# Reshaping a nanobody against a (2Fe-2S) ferredoxin domain

The target is a (2Fe-2S) ferredoxin domain-containing protein from Actinomycetes, or possibly one domain of it.

Target sequence: MTPVPIRYGARPCSLVVCRGCCCGDARKNPGTDHAGQLARLREAAAASGGRLAVRTSDCLGPCAQANIVVVQPSTEGRRRGGRAAWVAFTLDDEALDDILAWTAAGGPGIAPPPATLALQMIDPPKN

Starting nanobody: QVQLVESGGGLVQPGRSLRLSCAASGYTLSDHTTAWYRQAPGKQRELVASILRSGITLYADSVKGRFTISRDNGKNTVYLQMNSLKPEDTAVYYCNVRRDHYWGQGTQVTVSS

A model of the two together, with the target as the first chain:
Amino acid sequence: MTPVPIRYGARPCSLVVCRGCCCGDARKNPGTDHAGQLARLREAAAASGGRLAVRTSDCLGPCAQANIVVVQPSTEGRRRGGRAAWVAFTLDDEALDDILAWTAAGGPGIAPPPATLALQMIDPPKN
Amino acid sequence: QVQLVESGGGLVQPGRSLRLSCAASGYTLSDHTTAWYRQAPGKQRELVASILRSGITLYADSVKGRFTISRDNGKNTVYLQMNSLKPEDTAVYYCNVRRDHYWGQGTQVTVSS
């Protein structure tokens, strides 16, 4: 008998991918494969065994900082003091590589943010 | 074989300018994010400026408005123009390509009166 753990109150590390306004907009950022980026993130979540969740949200922040991905801590990450990280300018695959590596290492609160993302990490919008 | 060579450092007085260069071989800088880091004595290496593949430039708050990162794709070289230098900018400066662990020897910048 294999006990199936109840995920009551426990959440995985998750990505909220901005797709709206200027995020994912080929007119604003034509050099980025926006659909391919989202598909890659969803594929990583599907392959994670429930350790990574991905969803989209409309219009997460100002157009000047598109594209935005919010990296949310798991329940355990949050318990250890991890907070959501807002990553701007996710316009190339290297940023996705860093985000996915971070989530695979456990995400905010469990693993340090990649140093390479430091200047792309922004404060949440105040509105 | 990837090689990154930093140059352009020196001893300058506060308020003066220096321009650092990061020349790459075995690697195409325009395909990746390139960044300048610095490490002062007794401190951890910190990210100072980045230029993304898209050409977007990003800066640490401590250098914003004073430093400018740029890329010359024809020369496969990234630059850091450092204006209005302060003593707290004293450090060894390194360039690095994102996702790779290749580091050069760095170039020393010393700002002292």

The site combines an acidic stretch (loop residue D92 and helical E94, D97 and D98) with an uncharged patch (loop residue F89 and helical T116, L119 and Q120). Numbering runs sequentially along each chain and follows no antibody scheme.

In the starting binder, our first baseline, H32 and T33 of CDR1 hydrogen-bond to target E94. Framework L47 and CDR2 residues I56 and L58 cover the uncharged patch, while R98 and R99 of CDR3 pair with target D98 and D97, respectively. Every structure and binding effect here is computed rather than measured.

## 1. L58S + R99Q

What L58S + R99Q does to predicted binding is reduce it sharply. In the baseline, binder L58 lies against target F89, L119 and Q120, and binder R99 rests on target E94 and forms a salt bridge with D97. The candidate cannot be placed reliably. It gives up both hydrophobic bulk and a complementary charge, so either change could be responsible.

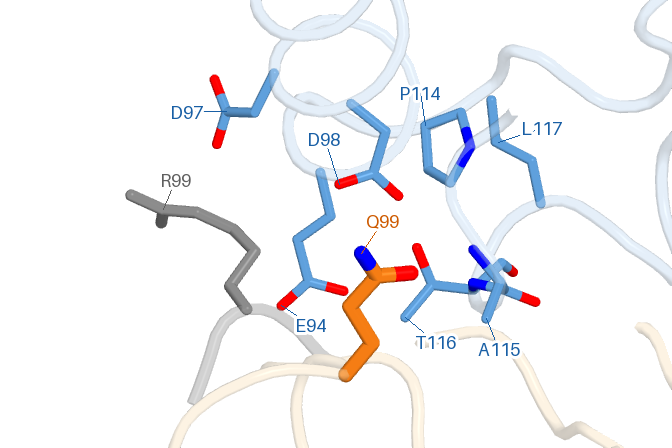
R99Q, overlaid on the earlier pose near target E94, D97 and D98, with the old side chain gray, the new one orange and target residues blue. The close-ups each come from a single predicted structure, whose polar contacts are dashed; the text counts only contacts that most of the models share.

## 2. L58S + Y59R

Modeling suggests that with L58S + Y59R the binder loses much of its affinity. Again no convincing pose emerges. Binder Y59 only grazes target L119, whereas its neighbor L58 spans three target residues. The leucine, replaced in both candidates so far, is the likelier cause, although the new arginine may contribute.

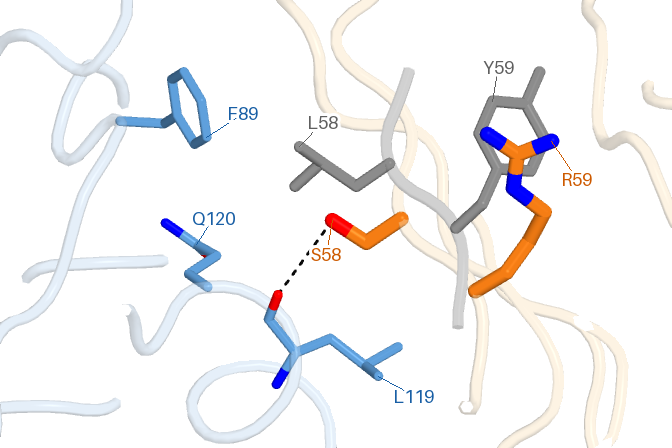
L58S + Y59R beside target F89, L119 and Q120.

## 3. S50Y

For S50Y, the predicted strength of binding shrinks. This CDR2 serine hardly reaches target L119, while the tyrosine presses against T116, L119 and Q120 and hydrogen-bonds to the T116 backbone. More contact is evidently not enough. Binder R98 already engages target T116 and Q120, so the two large side chains may compete for one spot.

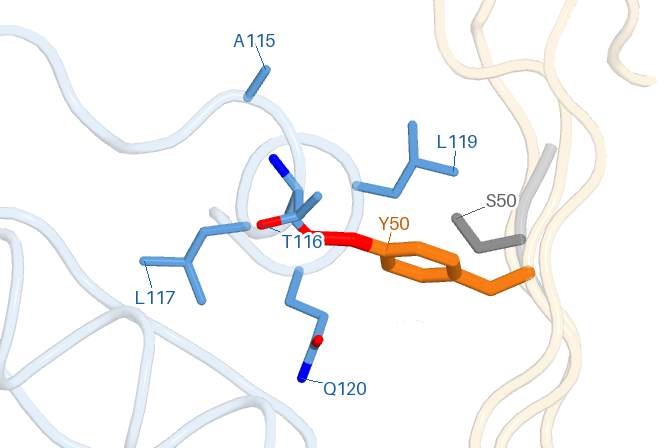
S50Y with target T116, L119 and Q120.

## 4. I56L + R98S

For I56L + R98S, the computed affinity holds steady. Leucine keeps binder position 56 against target F89. The serine merely brushes target E94, giving up the arginine's salt bridge to D98 and hydrogen bonds to T116 and Q120, and binder T33 loses a hydrogen bond to E94 too.

Other residues seem to compensate: binder R99 picks up target D98, and binder L52 and R53 gain contacts with target D92. Well connected as it is, R98 looks replaceable. With no net gain, the baseline stays.

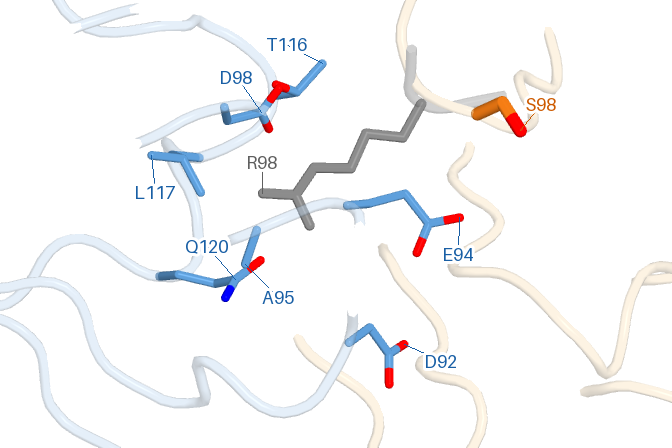
R98S among target E94, D98, T116 and Q120.

## 5. S50D + I56A

S50D + I56A is predicted to be about as effective a binder as the baseline, and is not kept. The aspartate only skims target T116 and L119, and the alanine still reaches F89. That contact apparently does not need the full bulk of isoleucine.

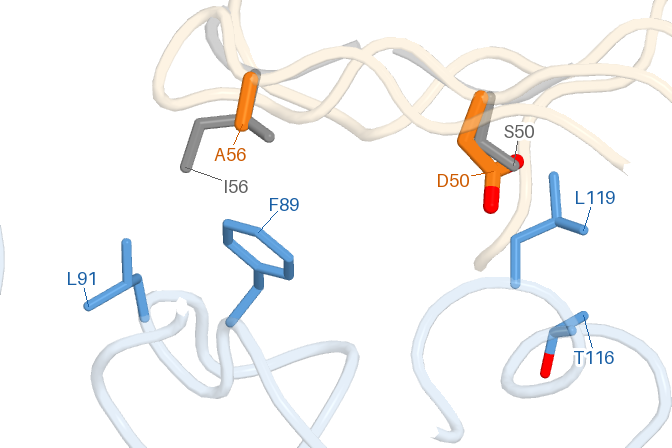
S50D + I56A near target F89, L91, T116 and L119.

## 6. S50G + R99I

Given S50G + R99I, the model expects diminished binding. Glycine, like serine, makes only marginal contact with target L119. The isoleucine finds no lasting partner, so the arginine's packing on target E94 and D97 disappears along with its salt bridge. Binder R98 adds contacts, including a salt bridge to target D92, without making up the difference. Losing a positive charge beside an acidic helix is a plausible cause, though glycine could also loosen CDR2.

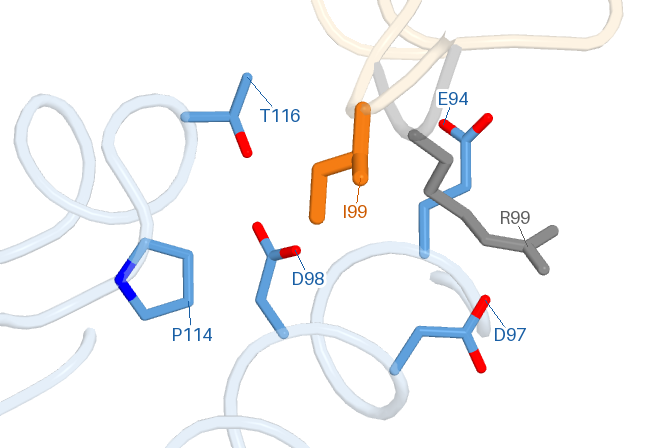
R99I with target E94, D97 and D98.

## 7. L52V + R98N

The predicted effect of L52V + R98N is to reduce binding. Binder L52, in CDR2, lightly touches target F89 and Q120, and valine keeps only the latter contact. The asparagine behaves much like the serine of candidate 4: it just reaches target E94, binder R99 takes over target D98, and binder T33 loses a hydrogen bond. This time there are no new contacts with target D92, which may explain the difference, but neither change is isolated.

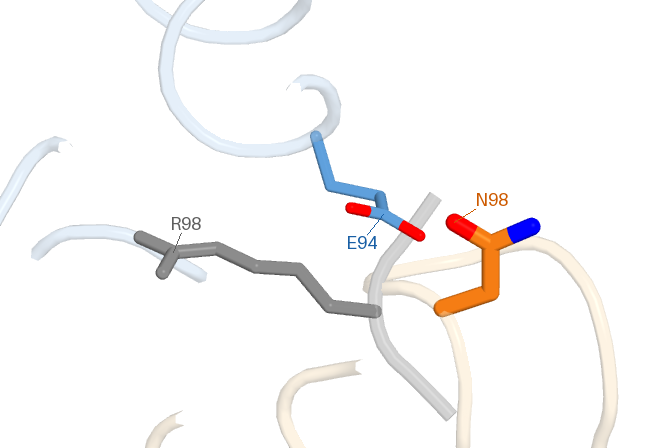
R98N near target E94, with the old binder overlaid on the new pose.

## 8. L52Y

Modeling suggests that L52Y costs the binder a great deal of affinity. No dependable pose remains, even though the leucine was only at the margin of target F89 and Q120. Such slight contacts hardly explain the loss. Perhaps the position has no room for an aromatic ring.

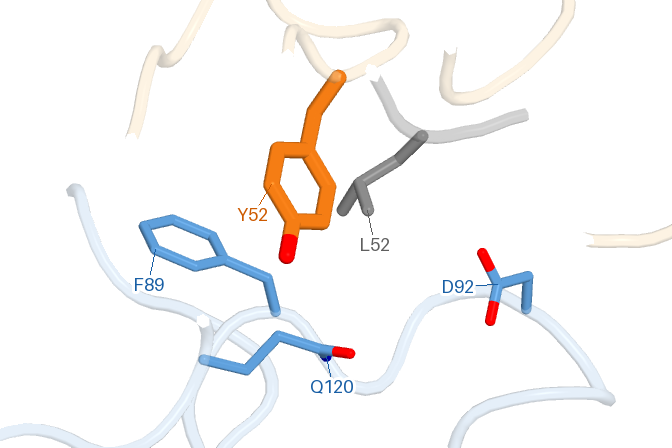
L52Y beside target F89, D92 and Q120.

## 9. T33N + I56E

For T33N + I56E, the modeled strength of binding persists. Binder N33 keeps the backbone hydrogen bond to target E94 and trades the other for one to D92, while even glutamate at binder position 56 lies against target F89. In CDR3, R98 lets go of target D98 and Q120 and stops packing against T116, as R99 takes up D98 and T116. The exchanges appear to cancel, and the baseline is unchanged.

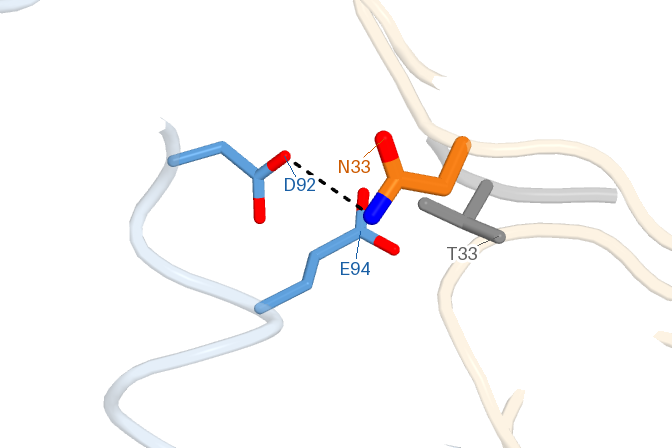
T33N with target D92 and E94.

## 10. S50I

For S50I, the predicted affinity holds steady. Isoleucine turns the serine's glancing contact with target L119 into proper hydrophobic packing. The chemistry is well matched but brings no evident benefit, so the change is not carried forward.

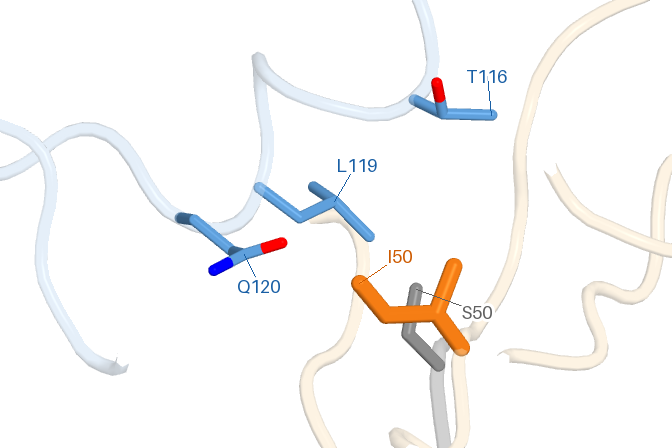
S50I near target T116, L119 and Q120.

## 11. L58T

As a variant of the baseline, L58T is predicted to be a far weaker binder. Like both L58S candidates it has no well-defined pose, and here the change stands alone. Threonine is shorter, more polar and branched close to the backbone, so it probably cannot cover target F89, L119 and Q120 as leucine does.

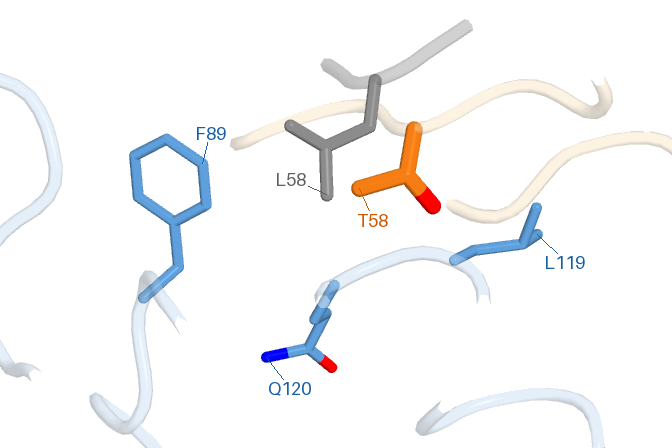
L58T beside target F89, L119 and Q120.

## 12. S50Y + R98N

Given S50Y + R98N, the model expects improved binding, and this becomes the baseline. Binder Y50 settles against target T116, while N98 drops the arginine's salt bridge and hydrogen bonds and only grazes E94 and T116. Binder T33 gains packing against target D92 and E94, and binder L47 against target A115.

Since S50Y alone was unfavorable, the asparagine clearly helps when tyrosine is present. A reasonable inference is that shortening binder residue 98 relieves competition around target T116 and lets the surfaces sit closer.

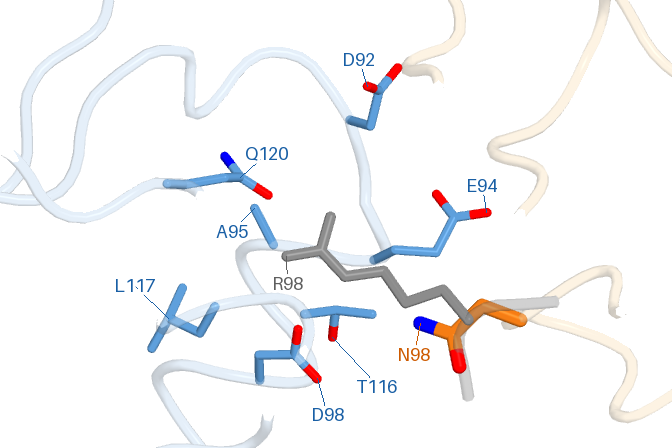
R98N among target E94, D98, T116 and Q120.

## 13. R53Y + N98S

What R53Y + N98S does to computed binding is cut it severely, leaving no trustworthy pose. In the baseline, binder R53 of CDR2 hydrogen-bonds to the backbones of target G31 and L91, and holds D92 through a salt bridge and a backbone hydrogen bond. Tyrosine lacks both the charge and the multiple donors of arginine. Binder N98 makes little contact, so R53Y is the stronger suspect, though it is not tested alone.

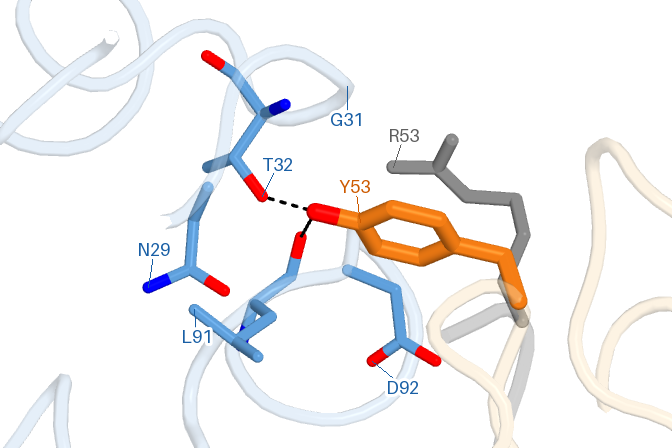
R53Y with target G31, T32, L91 and D92.

## 14. T34N

Modeling suggests that with T34N the binder gains affinity, so the change joins S50Y + R98N in the baseline. Neither threonine nor asparagine at this CDR1 position makes a persistent contact with the target, and elsewhere binder L58 loses its packing against target F89. The contacts do not explain the gain. An indirect effect on loop shape is one possibility.

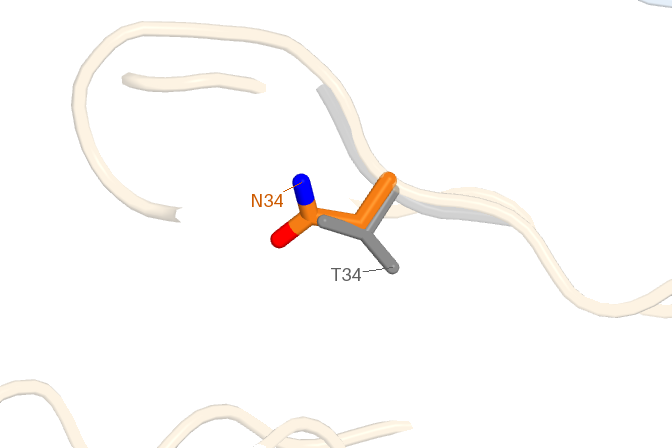
T34N, with no target residue close enough to be drawn.

## 15. Y50S + N98R

For Y50S + N98R, the predicted strength of binding shrinks. This restores two starting residues while keeping N34. Binder R98 recovers its salt bridge to target D98 and its hydrogen bonds to T116 and Q120, and binder L58 returns to target F89. In exchange, the tyrosine's packing goes, as does that of binder T33 against target D92 and binder L47 against target A115 and T116. That distributed packing seems worth more than the arginine's polar network, and the baseline stands.

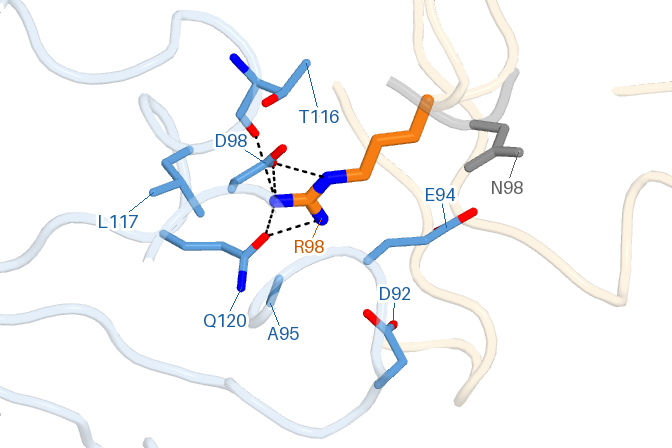
N98R near target E94, D98, T116 and Q120, with the old binder overlaid on the new pose.

## 16. Y50S + R53K

For Y50S + R53K, the computed affinity declines. Lysine keeps the positive charge yet scarcely meets target D92, and the hydrogen bonds to G31 and L91 vanish, suggesting that arginine's geometry matters. The serine gives up target T116. Binder T33 and L47 also lose packing, which new contacts from binder H32, L58 and R99 do not offset. Either change, or both, may account for the decline.

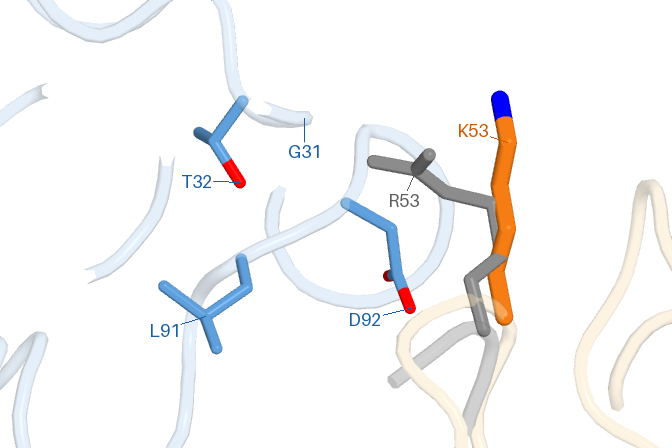
R53K beside target G31, T32, L91 and D92.

## The final design and what the target wants

The best design is candidate 14, carrying T34N + S50Y + R98N. It is predicted to bind far better than the starting nanobody, and its interface is modeled with confidence.

Final sequence: QVQLVESGGGLVQPGRSLRLSCAASGYTLSDHTNAWYRQAPGKQRELVAYILRSGITLYADSVKGRFTISRDNGKNTVYLQMNSLKPEDTAVYYCNVNRDHYWGQGTQVTVSS

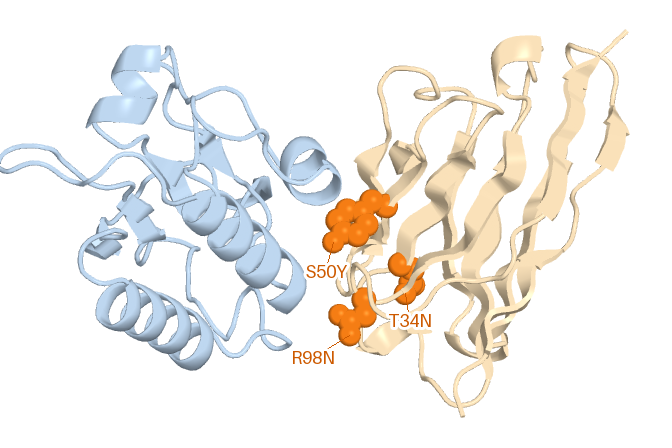
The final complex, with the target pale blue, the binder pale orange and the side chains changed by T34N + S50Y + R98N as orange spheres.

Along the acidic stretch, the predictions favor hydrogen-bond donors and well-placed arginines. Binder H32 and T33 hold target E94. Binder R53 ties target D92 to the backbones of G31 and L91, and binder R99 lies across target E94 and D97, now pairing with D98. Every candidate replacing either arginine fares worse, although each also carries a second change.

On the uncharged patch, they favor leucine at binder position 58 against target L119 and Q120, and at position 52 against F89, with binder L47 covering target A115, T116 and L119. Binder position 56 is permissive, with leucine, alanine and glutamate all appearing in neutral candidates. Tyrosine at binder position 50 is favored when paired with the short asparagine at 98, and asparagine at 34 helps without any steady contact of its own.

In the binder, the predictions argue against a small polar residue at 58, a tyrosine at 52, and Y50 alongside R98. Positions 50 and 98 are best chosen together, since the value of one depends on the other.